# Fitting a nanobody to DinB, mutation by mutation

A methionine sits in a loop of our target, the putative damage-inducible protein DinB from Silvimonas. The surrounding site offers aromatic side chains, arginines and a cluster of histidines on helices. Every structure and binding effect described here is computed rather than measured.

The target: MITPAYVQLMAQYNRWMNERMYALADELGDDLRMADRGAFFGSVHGTLDHLVRGDLNWLARFNNEALPDFGPEALVCATWPVLQARRTEVDDQIDRWAQAVSDAWLQAPFSWYSAMYDRDMHMPAWIAVSHFFNHQTHHRGQLTTLFTQLGVDPGITDLPMMPTLESAGTRR

The starting nanobody: QLQLVESGGGLVQAGGSMRLSCAASGTVSALDVGWHRQAPGKQRELVAKIEGDSTSYDDSVKGRFTISRDNTKNTVYLQMNSLKVEDTAVYYCAAVYPSDPFDAYWGQGTQVTVSS

Predicted complex (target, then binder):
């Protein structure tokens, strides 16, 4: 079982990591971002775009809203400036959602329709939220590999090193 | 980064046959792919899917429709035989990566009209 405090912590970790990953990706330039490097989603841009798609889908489900209609386009965000702006908007949305999440909602049954399986999926909401943050970290792990292969140091990814925890947790 | 494009729809008389194609911009062998349809005023429904080498069908199309995959062309097909007026719908190709099965990708759809 996870708590609203855990959700807020992971939303902060998500933003911290995204800000760093996007800063590193910005420095690559468009050719290197778009190059297919054989990653699961092809490129640095493709992996970052998939994260935006996944986050938007899950936020809609958590808020009991219709899923976004991304259309038939290969990318949600076709250009780097659009992707950068969209990531910021989604991270703001994640933070607002995380601040509103209650313990009662996390413990409650949660369901969503899966088009591929043609059925409603069912589980406690805290398990779906755990997946949401795990999915983010999974694909950011793919990004750190891509950066390292490009000769770029991805920096510290360990959650205990997050600045807000350092100033709060290590002063005693 | 996955784009799906359906083709092959059109007008056909009842009892006829038609093959739909779903071309994928990525590697189709790494995908689970389904054909859905939406008749006027009805909800979209899954009619056939292919997961690896495994296929499954809705009871309303079993024995008449066949889903298949050609990995060399990155294309999934829906062969529709013995068509009925009730098969009239917009047919959509949908795909997921098995490792991320909750993030479906959709095509724009292709119209199939079965006339009596």
């Amino acid at each position: 079982m996870i708590t609203p405090a855990y959700v807020q912590l992971m939303a902060q970790y998500n933003r911290w990591m995204n800000e760093r990953m996007y800063a590193l990706a910005d420095e690559l330039g468009d050719d290197l971002r778009m190059a297919d490097r054989g990653a699961f989603f092809g490129s640095v841009h493709g992996t970052l775009d998939h994260l935006v798609r996944g986050d938007l889908n899950w936020l809609a489900r958590f808020n009991n809203e219709a899923l976004p209609d991304f259309g038939p386009e290969a990318l949600v965000c076709a250009t780097w400036p659009v992707l950068q702006a969209r990531r910021t908007e989604v991270d703001d949305q994640i933070d607002r959602w995380a601040q509103a999440v209650s313990d009662a909602w996390l413990q409650a049954p949660f369901s969503w329709y899966s088009a591929m399986y043609d059925r409603d999926m069912h589980m406690p909401a805290w398990i779906a939220v755990s997946h949401f943050f795990n999915h983010q970290t999974h694909h950011r792990g793919q990004l750190t590999t891509l950066f390292t292969q490009l000769g770029v140091d991805p920096g510290i990814t360990d959650l205990p090193m997050m600045p807000t925890l350092e100033s709060a947790g290590t002063r005693r | 980064q996955l784009q799906l494009v359906e083709s092959g729809g059109g007008l056909v008389q009842a009892g006829g046959s038609m093959r739909l194609s779903c071309a994928a911009s990525g590697t189709v062998s790494a995908l689970d792919v389904g054909w859905h349809r939406q008749a006027p005023g009805k909800q979209r429904e899954l009619v056939a899917k292919i997961e690896g080498d495994s296929t499954s069908y809705d009871d309303s199309v079993k024995g008449r429709f066949t889903i298949s995959r050609d990995n060399t062309k990155n294309t999934v097909y829906l062969q529709m035989n013995s068509l009925k007026v009730e098969d009239t719908a917009v047919y959509y190709c949908a795909a997921v990566y098995p490792s991320d099965p909750f993030d479906a990708y959709w095509g724009q759809g292709t119209q199939v009209t079965v006339s009596s």

Numbering runs sequentially along each chain, without an antibody scheme. The methionine is target M116, and the binder meets it with K49 in CDR2 and V96 in CDR3, the loop that supplies most of the starting interface. Each round mutates the best design so far.

## Round 1: V96P, F102M and Y105N

In CDR3, V96 rests on target M116, F102 lies against target W58, W112 and M121, and Y105 touches target H50 and R53. Predicted binding is sharply reduced, and no reliable pose emerges. Proline may distort the loop, or the lost aromatic rings may matter, but these effects cannot be separated.

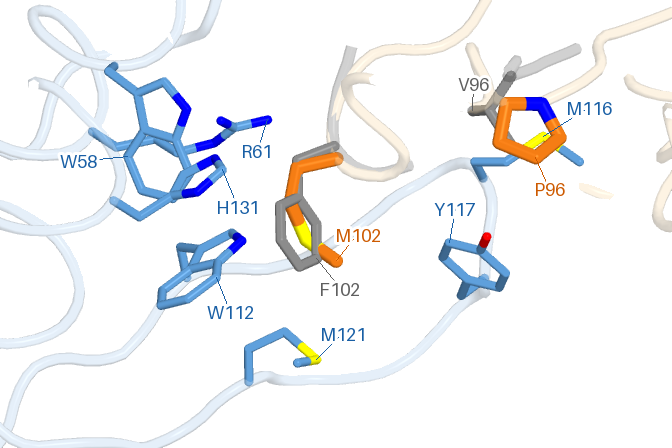
Binder F102M and V96P near target W58, W112 and M116, with old side chains gray, new ones orange and target residues blue. Each close-up shows one of several predicted models, with close polar atoms joined by dashes; the discussion ignores those that don't recur across predictions.

## Round 2: S99D

Binder S99, in CDR3, leans on target F40. Aspartate here is predicted to be damaging. It keeps that contact and hydrogen-bonds to target H138, while binder D103 gains a salt bridge to target R53. Perhaps the cost of placing a charge beside a greasy ring outweighs these gains.

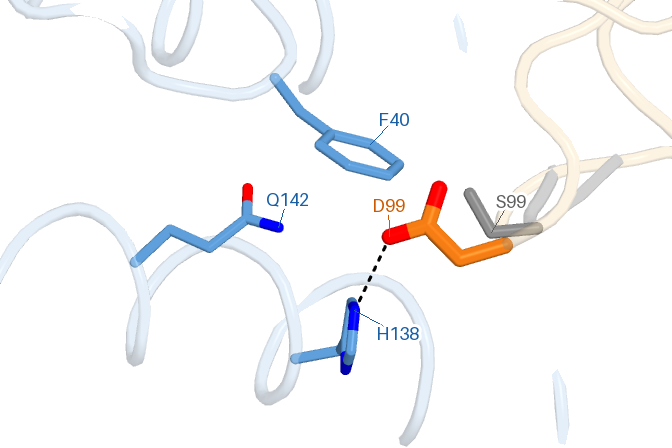
Binder S99D with target F40, H138 and Q142.

## Round 3: S54D and A94G

S54 in CDR2 has no lasting contact with the target, and A94 at the base of CDR3 only grazes target M116. Predicted binding is improved, and both mutations carry forward. Their contacts stay the same, leaving the gain unexplained.

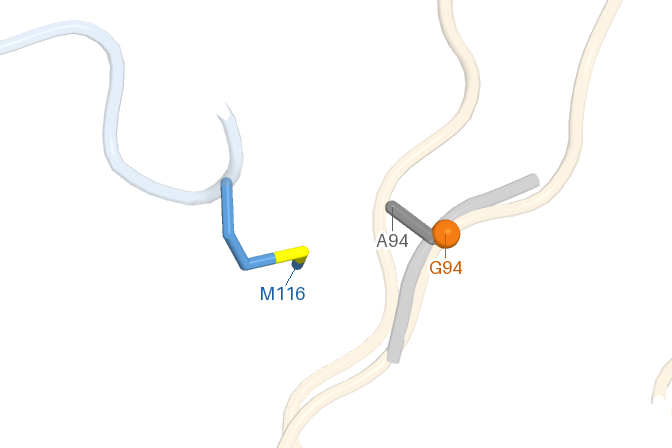
Binder A94G beside target M116.

## Round 4: V96Y and F102D

Binder V96 now sits against target M116 and Y117, and F102 against target W58, W112 and H131. The pair is predicted to be severely damaging, with no dependable placement of the nanobody. Tyrosine may crowd the target loop, and aspartate is probably a poor substitute for a ring among tryptophans.

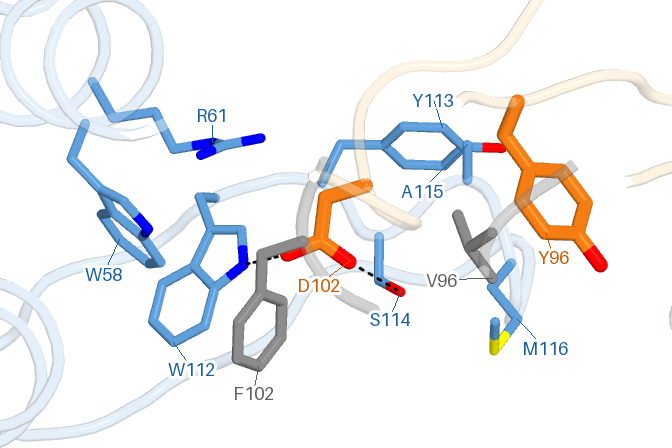
Binder F102D and V96Y with target W58, R61, W112 and M116.

## Round 5: S99D

In the best design so far, binder S99 only brushes target F40. With aspartate, predicted binding is again reduced. D99 finds no stable partner this time, so its charge may go uncompensated.

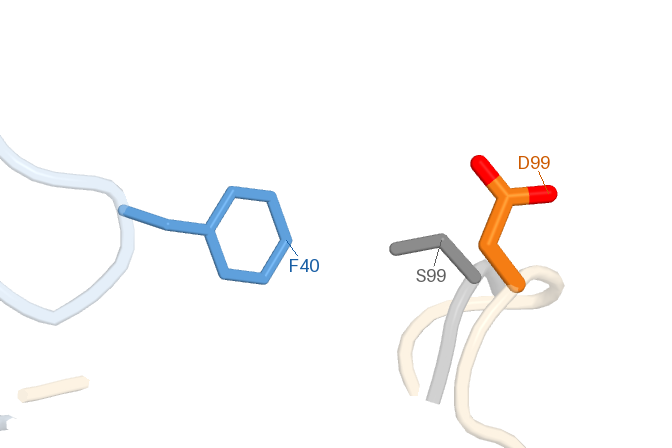
Binder S99D beside target F40.

## Round 6: V96T

Binder V96 contacts target M116 and Y117, and threonine keeps its shape while swapping a methyl for a hydroxyl. The swap reduces predicted binding. T96 holds M116 but loses Y117, and binder D32 loses its hydrogen bond to that tyrosine too. This spot seems to prefer a nonpolar side chain.

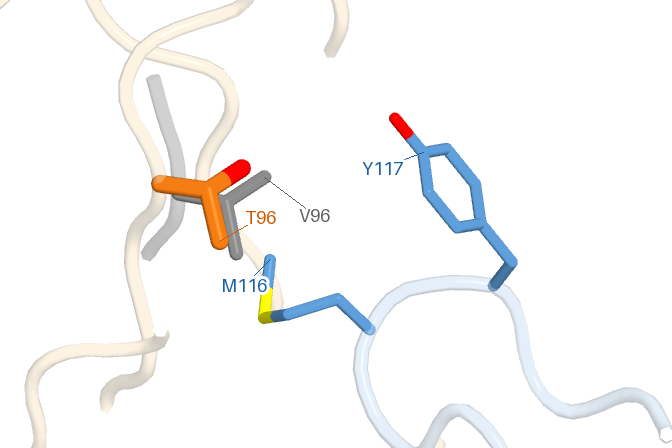
Binder V96T with target M116 and Y117.

## Round 7: A30V, G94A and A104L

A30 in CDR1 has no regular target partner, G94 skims target M116, and A104 in CDR3 skims target R53 and M116. The set is predicted to be tolerated, but brings no gain and is not kept. L104 settles on M116 while binder H36 loses its packing there, possibly an even trade.

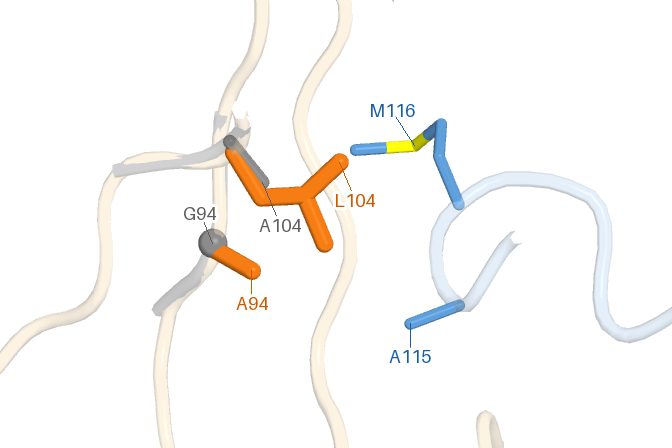
Binder A104L and G94A with target A115 and M116.

## Round 8: D32W and Y105E

D32 in CDR1 hydrogen-bonds to target Y117, while binder Y105 lies along target R53. Predicted binding is greatly reduced. Without a trustworthy pose, we can only suspect the bulk of tryptophan, the lost hydrogen bond or the missing tyrosine ring.

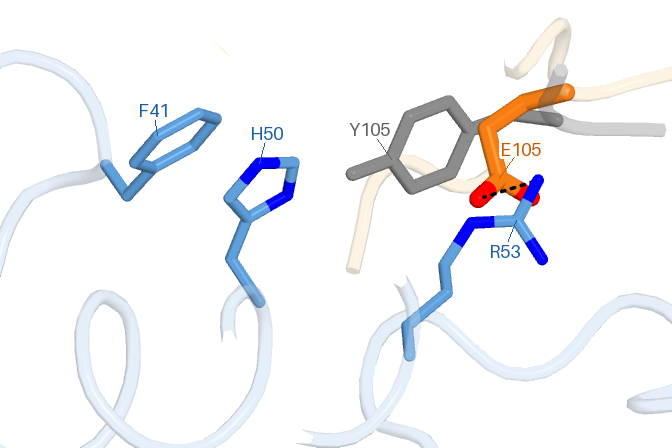
Binder Y105E with target F41, H50 and R53.

## Round 9: A95K, Y97T and S99K

Binder Y97 nestles against target F40 and F41, while A95 and S99 lightly touch target M116 and F40, respectively. These CDR3 mutations are predicted to be highly damaging, and no convincing complex forms. Removing the aromatic packing is one plausible cause, and forcing in long, charged lysines is another.

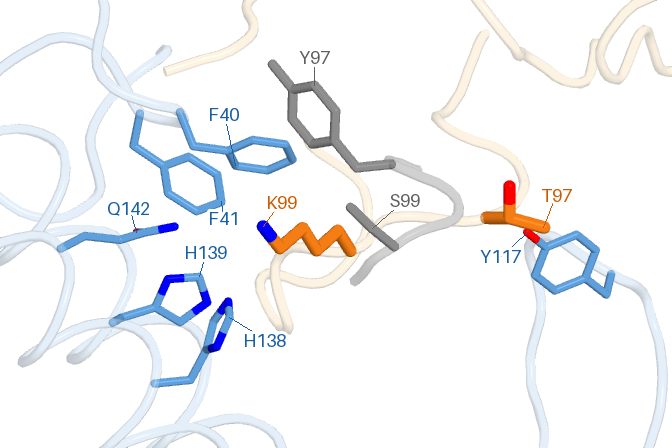
An overlay of binder Y97T and S99K with target F40, F41, H138 and H139.

## Round 10: E51I, P101F and Y105Q

E51 in CDR2 just reaches target Y117, binder P101 rests on that same ring, and Y105 lies on target R53. The result is a large reduction in predicted binding, with an uncertain pose. Every variant replacing Y105 has fared this way, which suggests that its ring matters, though other mutations always accompany the change.

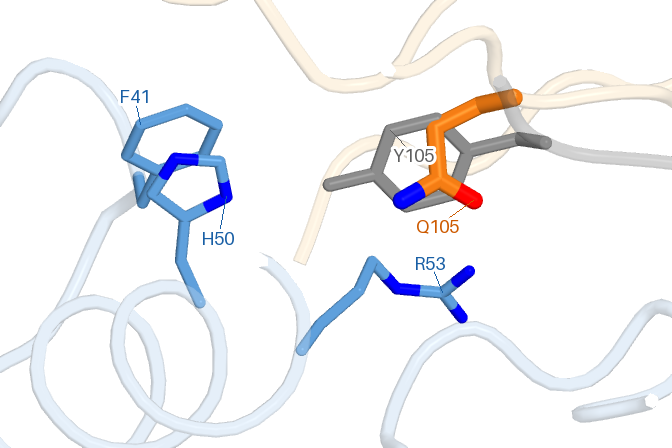
Binder Y105Q with target F41, H50 and R53.

## Round 11: S99D, D100E and A104E

Binder D100 hydrogen-bonds to target H50, H135 and H139. S99 makes only glancing contact with target F40, as A104 does with target R53 and M116. The combination is predicted to be advantageous and becomes the best design so far.

E100 keeps the histidine bonds, and D99 has no steady partner. E104 hydrogen-bonds to target S114 and the backbone of A115 and M116, while its own backbone bonds to target R53. This network is the likeliest source of the gain, since a carboxylate suits hydroxyl and backbone NH groups, but no variant isolates it.

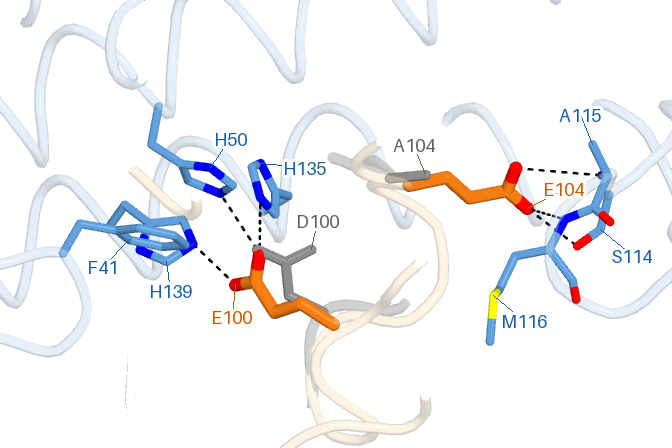
Binder D100E and A104E with target H50, S114, A115, M116, H135 and H139.

## Round 12: D32M, V96D and F102D

Binder D32 bonds to target Y117, V96 touches target M116 and Y117, and F102 fits against target W58, W112 and H131. Together the mutations reduce predicted binding. M32 packs against M116 and Y117 without the hydrogen bond, and D96 loses Y117. D102 bonds to W58 but gives up W112 and H131. New polar contacts apparently fail to repay the lost ones.

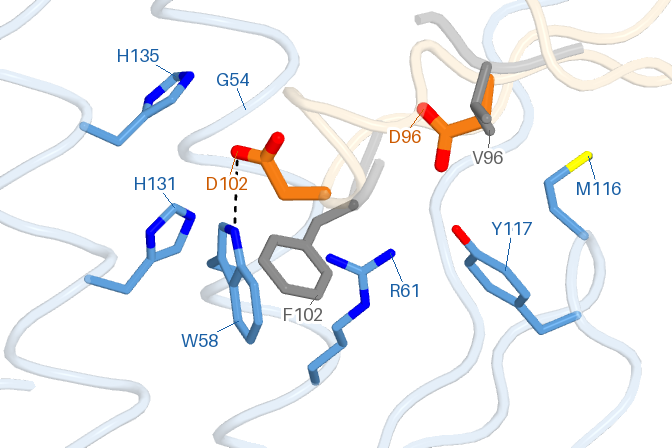
Binder F102D and V96D with target W58, R61, M116, Y117 and H131.

## Round 13: V96A and E100D

Both mutations shorten a binder side chain: V96 on target M116 and Y117, and E100 at the target's histidine cluster. Predicted binding is essentially unchanged, and neither is kept. A96 retains only Y117, and D100 has no persistent contact. A smaller nonpolar residue seems acceptable at 96, and the histidine bonds may matter less than they appear to.

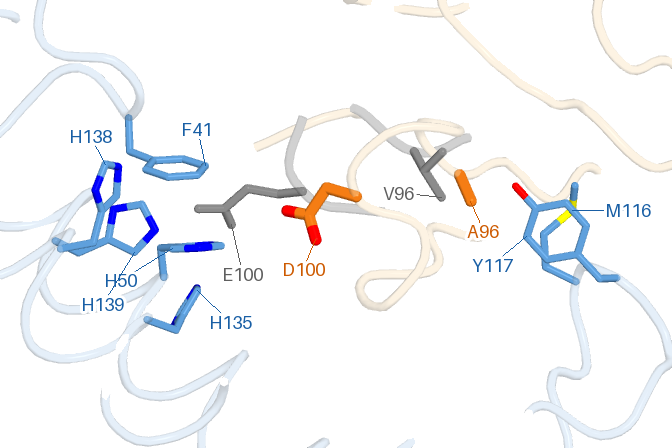
Binder E100D and V96A with target H50, M116, Y117, H135 and H139.

## Round 14: V28I

Binder V28, in CDR1, makes no sustained contact with DinB. Isoleucine is predicted to be tolerated, and the best design so far stands. I28 also stays off the target, which probably explains the indifference.

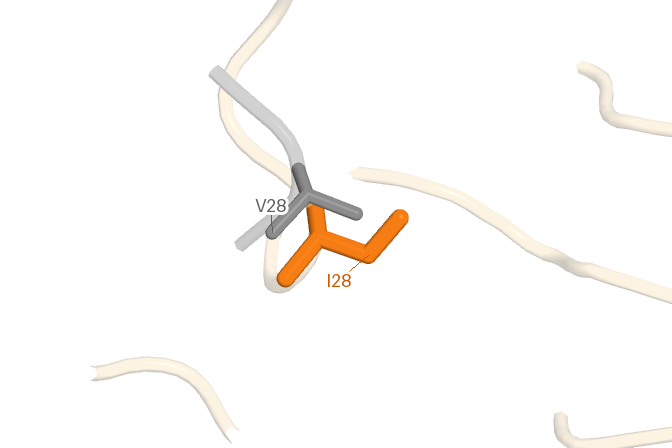
Binder V28I, with no target residue close enough to draw.

## Round 15: D32F, G94A and E100D

Binder D32 bonds to target Y117, G94 grazes target M116, and E100 bonds to the target histidines. Here predicted binding is strongly reduced. F32 trades Y117 for M116, and D100 reaches H50 and H135 but misses H139. Because G94A and E100D each appear in tolerated variants, suspicion falls on D32F, although the combination could be responsible.

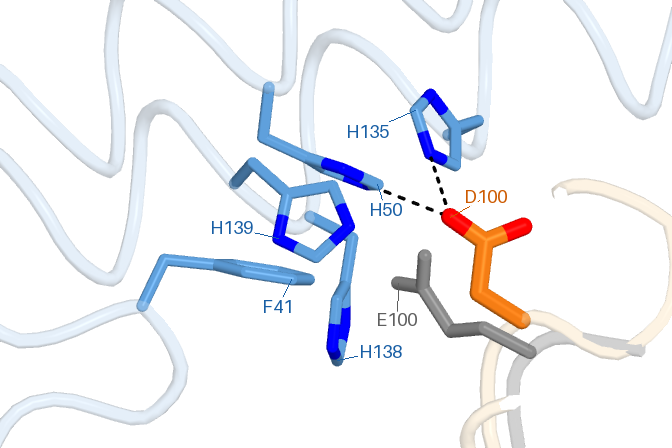
Binder E100D with target H50, H135 and H139.

## Round 16: P101G

Binder P101, in the middle of CDR3, now makes only faint contact with target Y117. Glycine improves predicted binding and is carried forward. G101 scarcely reaches target H131, but neighboring E100 gains packing on target F40 and F41 while losing its bond to H50. A more flexible backbone may let the loop seat itself better.

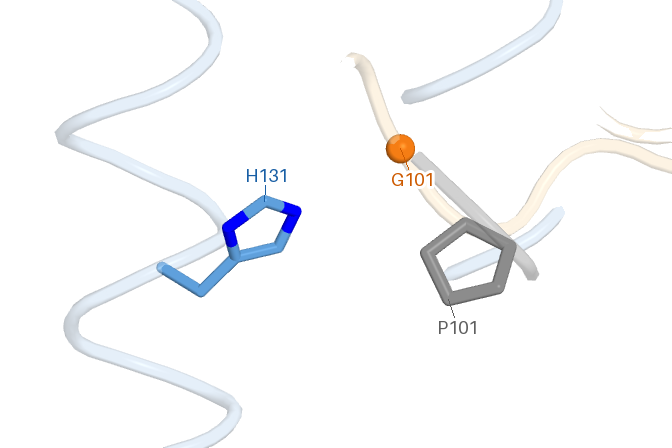
An overlay of binder P101G with target H131.

## Round 17: D103L

Binder D103 lies against target R53 and hydrogen-bonds to target N57. Leucine is predicted to be damaging, so aspartate stays. L103 touches target G54 and N57, but its side chain cannot hydrogen-bond, and binder F102 loses its packing on target W58. This stretch of helix seems to want a polar partner.

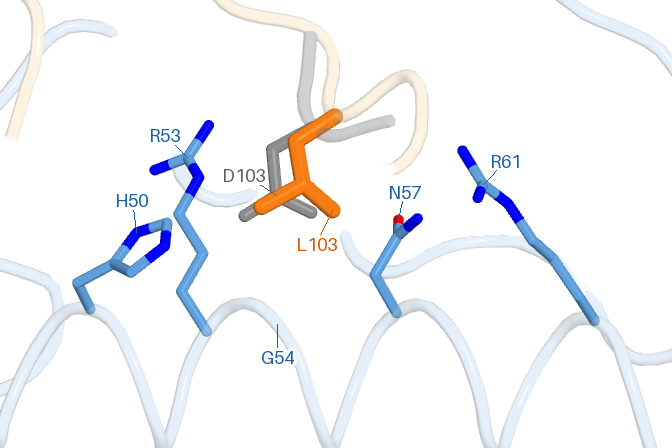
Binder D103L with target R53, G54, N57 and R61.

## The final design: S54D, A94G, S99D, D100E, P101G and A104E

The overall best is the design from round 16, which includes the mutations of rounds 3 and 11. Its predicted binding is greatly improved over the start, and its interface is modelled with confidence.

Its sequence: QLQLVESGGGLVQAGGSMRLSCAASGTVSALDVGWHRQAPGKQRELVAKIEGDDTSYDDSVKGRFTISRDNTKNTVYLQMNSLKVEDTAVYYCGAVYPDEGFDEYWGQGTQVTVSS

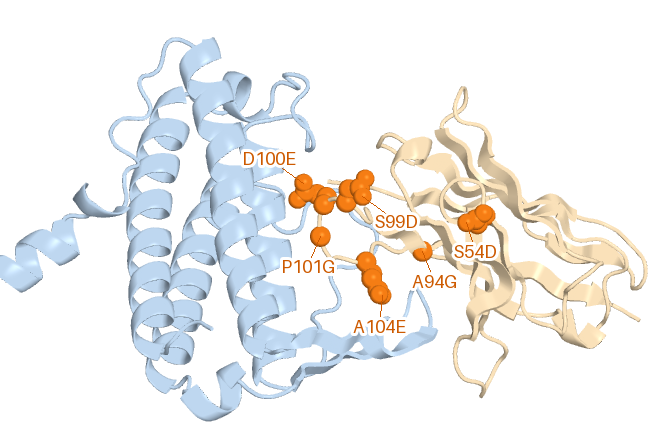
The final complex, with DinB pale blue, the nanobody pale orange and side chains that differ from the start as orange spheres.

## What DinB wants from a binder

The predictions favor a CDR3 that mixes aromatic and acidic side chains. Binder Y97 covers target F40 and F41, F102 meets target W58, W112 and H131, and Y105 lies on target R53, though none of these rings is tested alone. Among the acids, binder E100 reaches target H135 and H139, D103 bonds to target N57, and E104 engages the target from S114 to M116. Glycine is favored over proline at binder position 101.

Around target M116 and Y117, the predictions favor a small nonpolar residue at binder position 96 and a hydrogen-bonding aspartate at 32. They argue against threonine at 96, leucine at 103 and aspartate introduced alone at 99. Less directly, they also warn against charge or bulk at 96, large hydrophobic residues at 32, and stripping CDR3 of its aromatic rings.